# Fitting an antibody to a VapC9 PIN-like domain

An arginine near the C-terminus, flanked by another on each side, is the landmark of this site on an archaeal VapC9 PIN-like domain-containing protein. The rest of the site is a mix of helix and loop.

Target sequence: MQKVLVDTCGWVAIVEAGLHLDQELSNLVGTFELVLLKSVEEELQEIQAQRAGTLLLDLLEKKSIQGEPPADAGNHTDDHLLALAKENSWPVITVDTGLKQRLVETGCQVIEVAQRRRLRMLK

Starting antibody Fv: VH: EVQLVESGGGLVQPGGSLRLSCAASGFTENVIQMHWVRQAPGKGLEWVSAIFLLSGATYYADSVKGRFTISRDNSKNTLYLQMNSLRAEDTAVYYCARIVVGTWLSFIGMDVWGQGTLVTVSS VL: DIQMTQSPSSLSASVGDRVTITCQASQDISDDLNWYQQKPGKAPKLLIYDADNLHTGVPSRFSGSGSGTDFTFTISSLQPEDIATYYCQQDDSIPWTFGQGTKVEIK

This is the structural model for those sequences.
């Protein structure tokens, strides 16, 4: 069972693309489980509260386990995601250019939303 | 009842500008994209532009890129299409349409369309 | 860009006939294909989404099938109110693209 970290912008992109999440992610990593940080969940709840749209947070919760940041990873969600990805060798779903660059430089795997309603692994 | 109503079409000279509006009524949480689609007289449907409602990302057909700007007024549930440097080939009925996401991240297609507004570009 | 090719461009059939329209994508679009009906002077109306799902309120004589690059739209028993132009449309990749349309007439 592959653990996959999900970033706030990654989930927003998945929802807006309307991609077939189970099919796309299983094609990349096999049987999977998302890892949802509390800080990411809070950011998503705030975005949903401010907009007249849905982020399908019930679906996200069904497909996720809660993740805990390392004790001294700093205060930013990006730092938490990077630390967990590095420590556990877990890929991260994100479309944030800065976080993608940091993950690649650290040797971590990145999963991104492509324009064709697809997920792809950066190598 | 969900309704989309376009307005702002009319007769304009080549090189002119026109702003189309699409007013949405009937609240629904699962709308994630809004689109403009046009149809030249006696011709088929042509996709023109989209806006992703959560991220604000915008997309354009090559034929209109740089001349048309899609936007949305968050407070009024109104979609706009600013059309500049108009050409005879932009003559068409312009429709707005919505995309909704289903509970399993699938698109349901453009399930609600406006009635269309005619733009005629002629000297 | 993904090109969508519909066949035929037009057809005439009698009330009660089975009507079949095909749509071919220039590359694999999975099941990300929709079918629309458009009557003269009206906006398009969604009939089928994701290749084979009937939109709410659409009569069961309409159906769709296919995946990948080859898709079929069927009217099992043509009715007088089905006179329209029918379009396929892919929503797999931006830009969204439509087939050229198929005009259906009654003999």
């Amino acid at each position: 069972m592959q653990k996959v970290l999900v970033d706030t912008c990654g989930w927003v992109a998945i929802v807006e693309a309307g991609l077939h999440l189970d099919q796309e992610l299983s094609n990349l990593v096999g049987t999977f489980e998302l890892v949802l940080l509390k800080s990411v969940e809070e950011e998503l709840q705030e975005i949903q509260a401010q907009r007249a749209g849905t982020l399908l947070l019930d679906l996200l919760e069904k497909k996720s386990i809660q993740g805990e940041p390392p004790a001294d990873a700093g205060n930013h969600t990006d730092d938490h995601l990077l630390a967990l990805a590095k420590e556990n060798s877990w890929p991260v779903i994100t479309v944030d250019t800065g976080l993608k660059q940091r993950l690649v430089e650290t040797g971590c795997q990145v999963i991104e939303v492509a324009q064709r309603r697809r997920l792809r692994m950066l190598k | 009842e969900v309704q989309l109503v376009e307005s702002g079409g009319g007769l304009v000279q080549p090189g002119g500008s026109l702003r189309l509006s699409c007013a949405a009524s009937g609240f629904t949480e699962n709308v994630i994209q809004m689109h403009w689609v046009r149809q030249a007289p006696g011709k088929g449907l042509e996709w023109v532009s989209a806006i992703f409602l959560l991220s604000g990302a915008t997309y354009y057909a090559d034929s209109v890129k740089g001349r048309f700007t899609i936007s949305r007024d968050n407070s009024k549930n109104t979609l706009y299409l600013q059309m500049n440097s108009l050409r005879a080939e932009d003559t068409a009925v312009y429709y707005c349409a919505r995309i909704v996401v289903g509970t399993w991240l699938s698109f349901i297609g453009m399930d609600v369309w406006g009635q269309g507004t005619l733009v005629t570009v002629s000297s | 860009d993904i090109q969508m090719t519909q066949s035929p461009s037009s057809l005439s059939a009698s009330v009660g006939d089975r009507v079949t329209i095909t749509c071919q994508a220039s590359q694999d679009i999975s099941d990300d294909l929709n079918w629309y009906q458009q009557k003269p002077g009206k906006a398009p109306k969604l009939l089928i989404y994701d290749a084979d799902n009937l939109h709410t309120g659409v009569p069961s004589r309409f159906s769709g099938s296919g995946s990948g690059t080859d898709f079929t739209f069927t009217i099992s028993s043509l009715q007088p109110e089905d006179i329209a132009t029918y379009y396929c449309q892919q929503d797999d990749s931006i830009p969204w693209t439509f087939g050229q349309g198929t005009k259906v007439e009654i003999k």

All structures and outcomes here come from computation, and none has been measured. Numbering is sequential along each chain, and each step is compared with the reference, the best design up to that point.

## The heavy-chain loops and the arginine cluster

The first step is heavy-chain F52Y+L53K+S55D. Phe52 rests against the target's Glu16, Ser55 hydrogen-bonds to it, and the backbone of Leu53 bonds to the target's Arg51. Predicted association is strongly disfavored relative to the starting design, which remains the reference. No reliable pose emerges. Placing an acid near Glu16 and a base near Arg51 may cause repulsion.

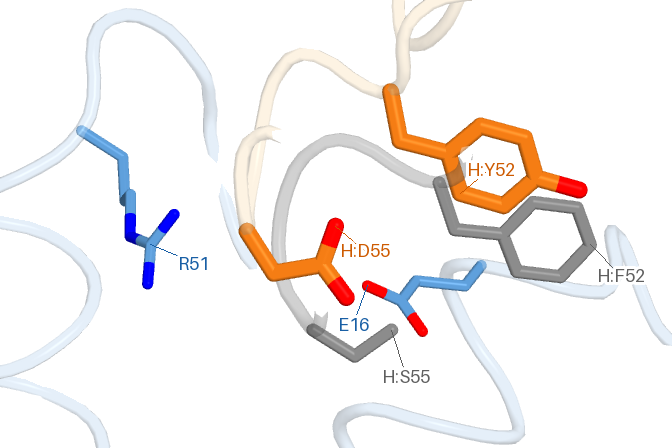
Heavy-chain S55D and F52Y by the target's Glu16 and Arg51, with old side chains gray, new ones orange and target residues blue. In every panel, a dashed line is a polar contact in that particular model; the text follows the consensus of the predictions, so the two can differ.

Next, heavy-chain E29D+N30F joins light-chain D32Y. Glu29 shares a backbone hydrogen bond with the target's Thr54, which Asn30 only grazes, while Asp32 bonds to His20 and forms salt bridges with Arg117 and Arg118. The mutations make for a better predicted binder, the new reference. Asp29 keeps the backbone bond, and Phe30 covers Thr54 and Leu56. Tyr32 lies against His20 and both arginines, bonding to the backbone of His20 and Arg117. The added aromatic surface probably outweighs the lost salt bridges.

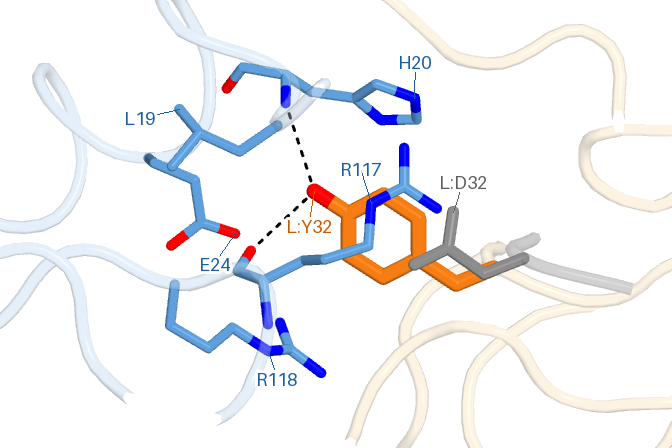
Light-chain D32Y among the target's His20, Arg117 and Arg118.

Heavy-chain V101L+W104N comes with light-chain S93D. Val101 contacts the target's Leu56, Trp104 brushes Leu59, and Ser93 bonds to Arg116. Modelled binding is preserved, and the reference stays. Leu101 shifts to Val15, Asn104 has no lasting contact, and Asp93 hardly reaches Arg116. The tryptophan seems to contribute little.

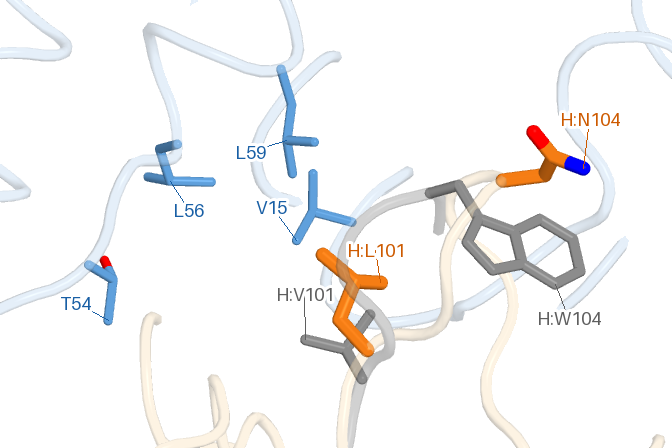
Heavy-chain V101L and W104N near the target's Val15, Leu56 and Leu59.

Heavy-chain F30Y+F52V+F107L alters residues that meet, respectively, the target's Thr54 and Leu56, its Glu16, and its Glu16–Gly18 stretch and Arg117. The computed hold is much looser, so the mutations are dropped. Tyr30 trades Thr54 for Asp58, Val52 scarcely reaches Glu16, and Leu107 keeps only Gly18 and Arg117. Heavy-chain Asp29 also loses its backbone bond. Thinner cover over Glu16 may contribute.

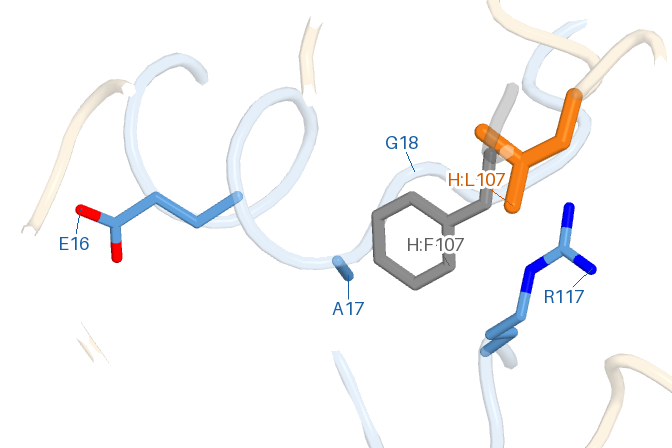
Heavy-chain F107L beside the target's Glu16, Ala17, Gly18 and Arg117.

## The Glu16–Gly18 turn and its neighbors

Heavy-chain F107Y is paired with light-chain S30N. Phe107 spans the target's Glu16–Gly18 and Arg117, and Ser30 bonds to Gln23. Predicted association is favored over the reference, and both mutations carry forward. Tyr107 adds hydrogen bonds to the backbone of Glu16 and Ala17, whereas Asn30 makes only glancing contacts. A hydroxyl can satisfy exposed backbone where a helix ends, though the gain belongs to the pair.

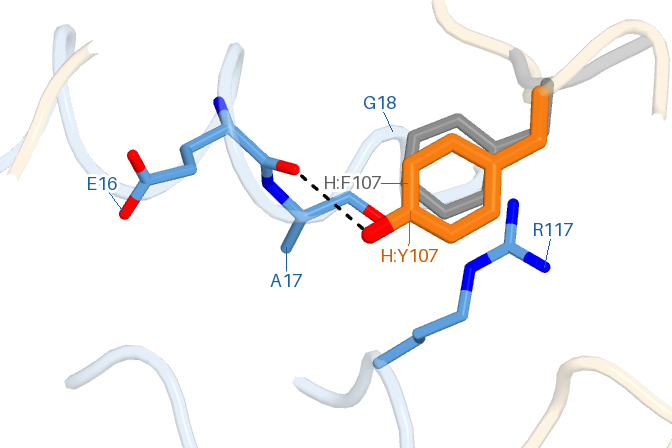
Heavy-chain F107Y at the target's Glu16, Ala17, Gly18 and Arg117.

Heavy-chain L54I+L105Y is combined with light-chain S93L. Leu54 contacts the target's Val12, Val15, Glu16 and Leu55; Leu105 nestles among Ile14, Val15, Leu21, Leu56 and Leu59; and Ser93 skims Arg116. The result is a worse predicted binder and is discarded. Tyr105 retains only Leu59, Ile54 loses Val15 and Leu55, and Leu93 meets Gln115. Tyrosine is probably too bulky and polar for the hydrophobic pocket.

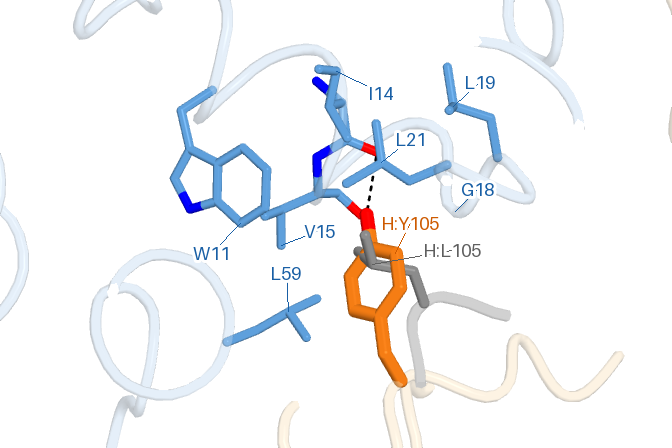
Heavy-chain L105Y by the target's Ile14, Val15, Leu21 and Leu59.

Heavy-chain L53F accompanies light-chain D28R+Y32Q. Leu53 and Asp28 bond through their backbones to the target's Arg51 and Arg116, respectively, and Tyr32 engages His20 and Arg117. Modelled binding is impaired, so the reference stands. Phe53 loses its bond, Arg28 keeps its own, and Gln32 touches only Arg117. Losing the ring against His20 is one plausible cost.

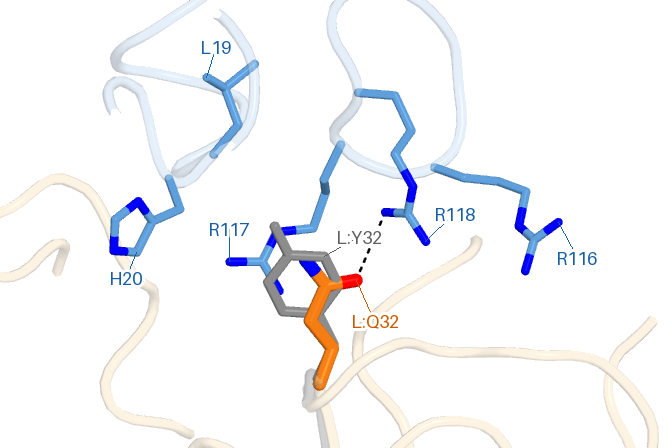
Light-chain Y32Q near the target's His20 and Arg117.

Heavy-chain F30K with light-chain D91S+D92S replaces the ring on the target's Thr54 and Leu56, along with the aspartates paired with Arg116, Arg117 and Arg118. The expected hold is looser, and nothing is kept. Lys30 finds no stable partner, and the serines hydrogen-bond to Arg117 but cannot form salt bridges. Lost packing and lost charge pairing could both matter.

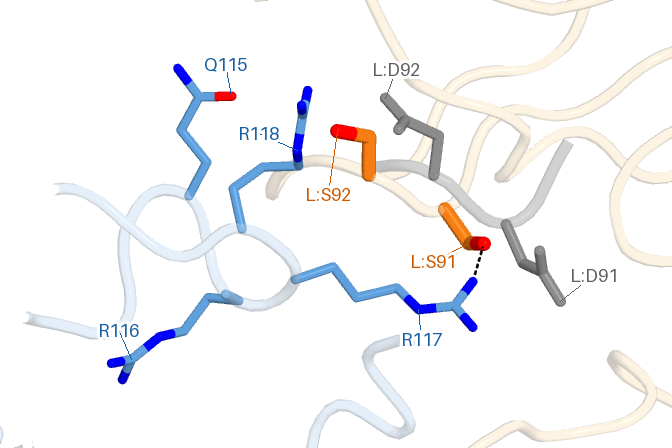
Light-chain D91S and D92S facing the target's Arg116, Arg117 and Arg118.

Heavy-chain Y107L comes with light-chain S93G. Tyr107 bonds to the target's Glu16 and Ala17 backbone, and Ser93 lightly touches Arg116. Predicted association is on par with the reference, which is retained. Leu107 still covers Ala17, Gly18 and Arg117, while Gly93 stays peripheral. The tyrosine's bonds therefore look dispensable here, perhaps offset by new light-chain bonds to His20, Glu24 and Arg118.

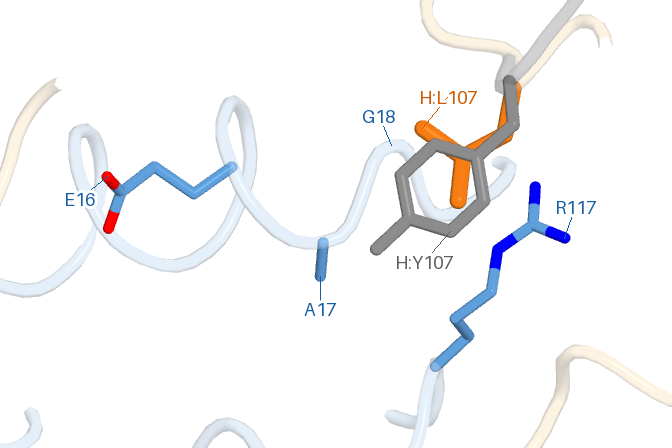
Heavy-chain Y107L against the target's Ala17, Gly18 and Arg117.

## The Thr54 loop and the charged surfaces

In heavy-chain D29E+I32V+V101L, the outgoing Asp29 holds the target's Gly53 and Thr54, Ile32 grazes Val15 and Glu16, and Val101 meets Leu56. These mutations make for a worse predicted binder and are set aside. Glu29 disengages, Val32 remains marginal, and Leu101 again moves to Val15. The contacts do not settle the cause, since Glu29 bonds to Thr54 in the starting design and V101L appeared in a neutral step.

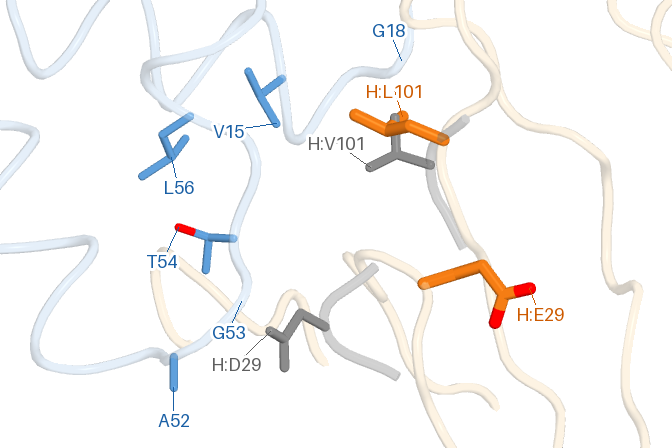
Heavy-chain V101L and D29E near the target's Val15, Gly53, Thr54 and Leu56.

Heavy-chain Q33E+G102M joins light-chain D92K. Gln33 and Gly102 just reach the target's Glu16 and Leu56, respectively, while Asp92 forms salt bridges with Arg116 and Arg118. Computed binding is severely impaired, leaving the reference in place. The model finds no dependable pose. Lysine facing arginines and glutamate near Glu16 both suggest charge repulsion.

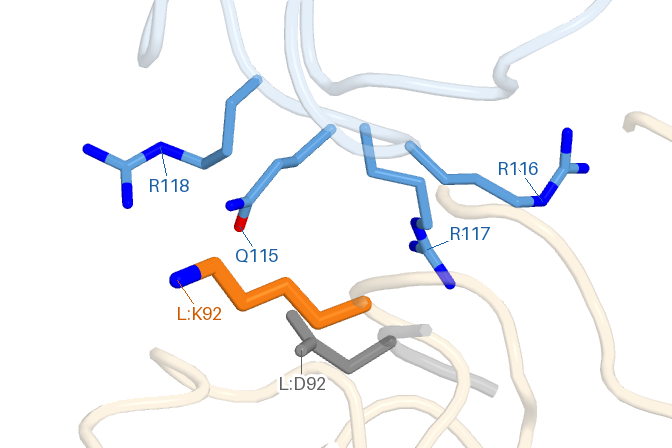
Light-chain D92K at the target's Arg116, Arg117 and Arg118.

Heavy-chain F52K+Y107W is tried with light-chain D50G. Phe52 leans on the target's Glu16, Tyr107 bonds to the Glu16 and Ala17 backbone, and Asp50 skims His20. The predicted hold is looser, so the reference is unchanged. Lys52 touches Glu16 without a salt bridge, Trp107 loses the Ala17 bond, and Gly50 makes no lasting contact. Lysine may be a poor substitute for the ring, even beside an acid.

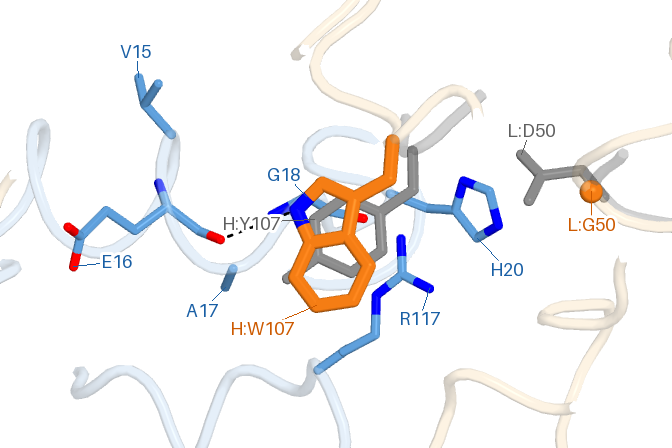
Heavy-chain Y107W and light-chain D50G around the target's Glu16, Ala17, His20 and Arg117.

Heavy-chain Y107R accompanies light-chain N30Y+D50K. Tyr107 covers the target's Ala17, Gly18 and Arg117; Asn30 brushes His20, Glu24 and Arg118; and Asp50 grazes His20. Modelled association is strongly disfavored, and the mutations are dropped. Tyr30 meets Arg118 and Lys50 bonds to Gln23. Arg107 bonds to the Ala17 and Gly18 backbone but sits close to Arg117, where repulsion probably outweighs those bonds.

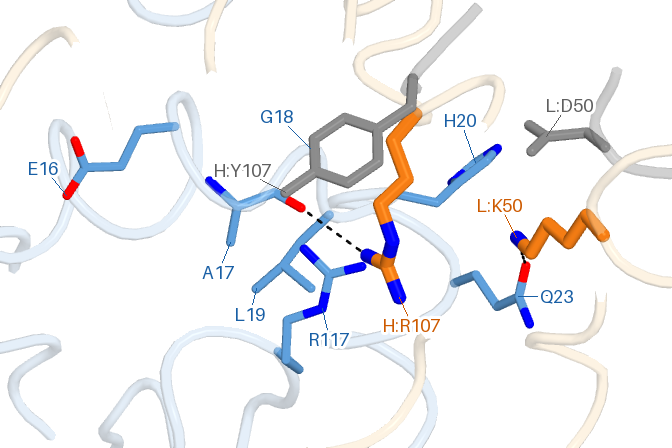
Heavy-chain Y107R and light-chain D50K near the target's Ala17, Gly18, Gln23 and Arg117.

## Around His20 and Arg117

Heavy-chain I99L+S106T comes with light-chain D31T. Ile99 has no regular target contact, Ser106 skims the target's Gly18, His20 and Arg117, and Asp31 bonds to His20. The combination makes for a better predicted binder and becomes the reference. None of the new side chains gains a contact, and Thr31 gives up the His20 bond. However, heavy-chain Leu105 now reaches Gly18, and light-chain Asn30 and Asp50 bond to Gln23 and His20, respectively. The benefit may come indirectly, from better-seated loops.

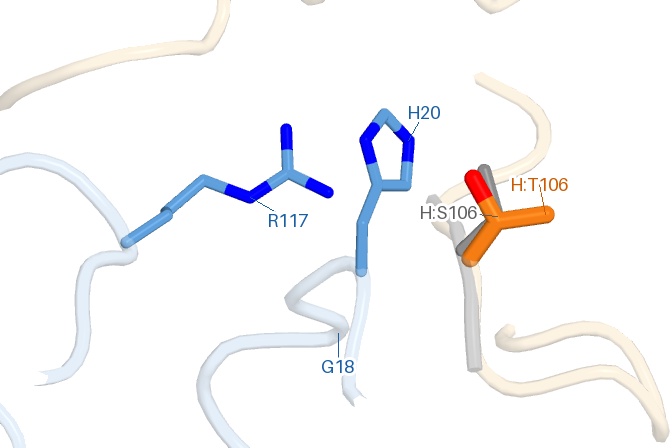
Heavy-chain S106T beside the target's Gly18, His20 and Arg117.

Heavy-chain D29T+V101H is combined with light-chain D91W. Asp29 bonds to the target's Thr54 backbone, Val101 contacts Leu56, and Asp91 forms a salt bridge with Arg117. Expected binding is greatly impaired, so the reference holds. Thr29 loses contact, His101 meets Val15 and Leu56, and Trp91 lies against Arg117 without balancing its charge. That missing salt bridge is a likely cost, as is heavy-chain Leu105 slipping from Ile14 and Gly18.

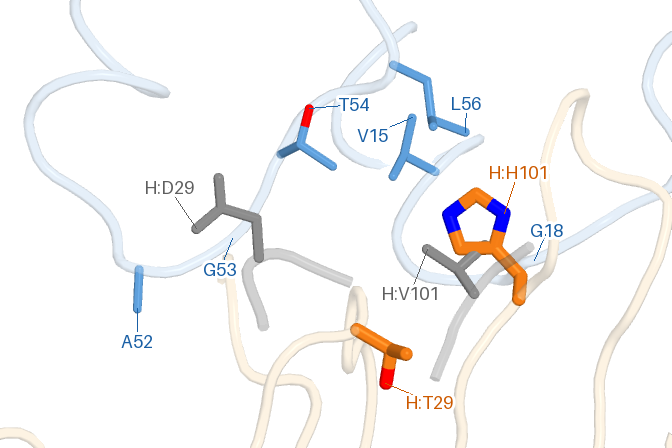
Heavy-chain V101H and D29T near the target's Val15, Thr54 and Leu56.

Heavy-chain Y107F with light-chain Y32F removes the hydroxyls from tyrosines that bond to the target's backbone, Tyr107 at Glu16 and Ala17 and Tyr32 at His20 and Arg117. The predicted hold is looser, and both tyrosines are retained. The rings keep their packing, but those bonds vanish. Since Y107L was tolerated alongside S93G, the light-chain hydroxyl may matter more.

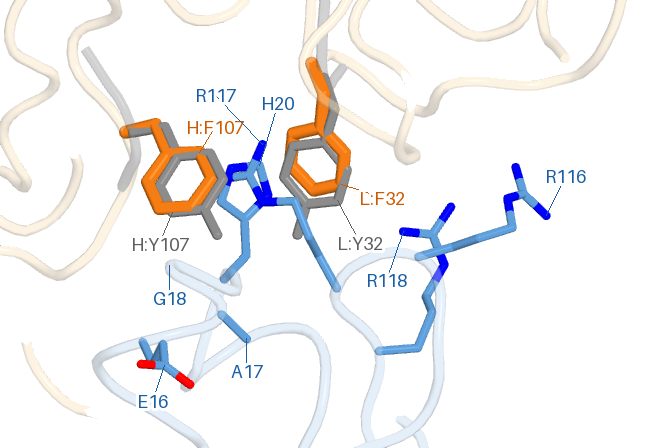
Heavy-chain Y107F and light-chain Y32F by the target's Glu16, Ala17, His20 and Arg117.

## The whole interface

The best design carries heavy-chain E29D+N30F+I99L+S106T+F107Y and light-chain S30N+D31T+D32Y. It is predicted to bind far better than the starting design, with a confidently modelled interface.

Its sequence: VH: EVQLVESGGGLVQPGGSLRLSCAASGFTDFVIQMHWVRQAPGKGLEWVSAIFLLSGATYYADSVKGRFTISRDNSKNTLYLQMNSLRAEDTAVYYCARLVVGTWLTYIGMDVWGQGTLVTVSS VL: DIQMTQSPSSLSASVGDRVTITCQASQDINTYLNWYQQKPGKAPKLLIYDADNLHTGVPSRFSGSGSGTDFTFTISSLQPEDIATYYCQQDDSIPWTFGQGTKVEIK

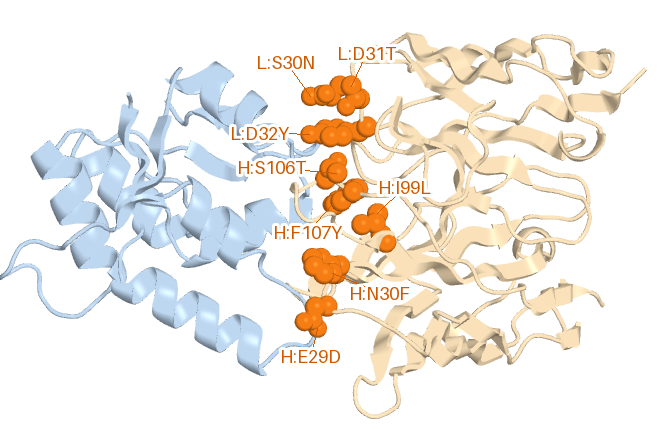
The whole complex, with the target pale blue, the binder pale orange and side chains that differ from the start as orange spheres.

Because mutations came in groups, preferences at single positions are inferences. On the heavy chain, the predictions favor Leu105 in the target's hydrophobic pocket, Leu54 against Val15 and Leu55, and Phe30 over Thr54 and Leu56. The target's Glu16 suits the ring of Phe52 and a neutral hydrogen-bond donor, Ser55. Position 107 favors an uncharged side chain across Ala17, Gly18 and Arg117, with tyrosine in the best design and leucine tolerated.

On the light chain, the predictions favor Asp91 and Asp92 opposite the arginine cluster, and Tyr32 for both packing and backbone hydrogen bonds at the target's His20 and Arg117. Heavy-chain 104 and light-chain 93 appear permissive. The predictions argue against added acids near the target's Glu16, positive charges facing its arginines, and a bulky polar ring in the pocket that heavy-chain Leu105 fills.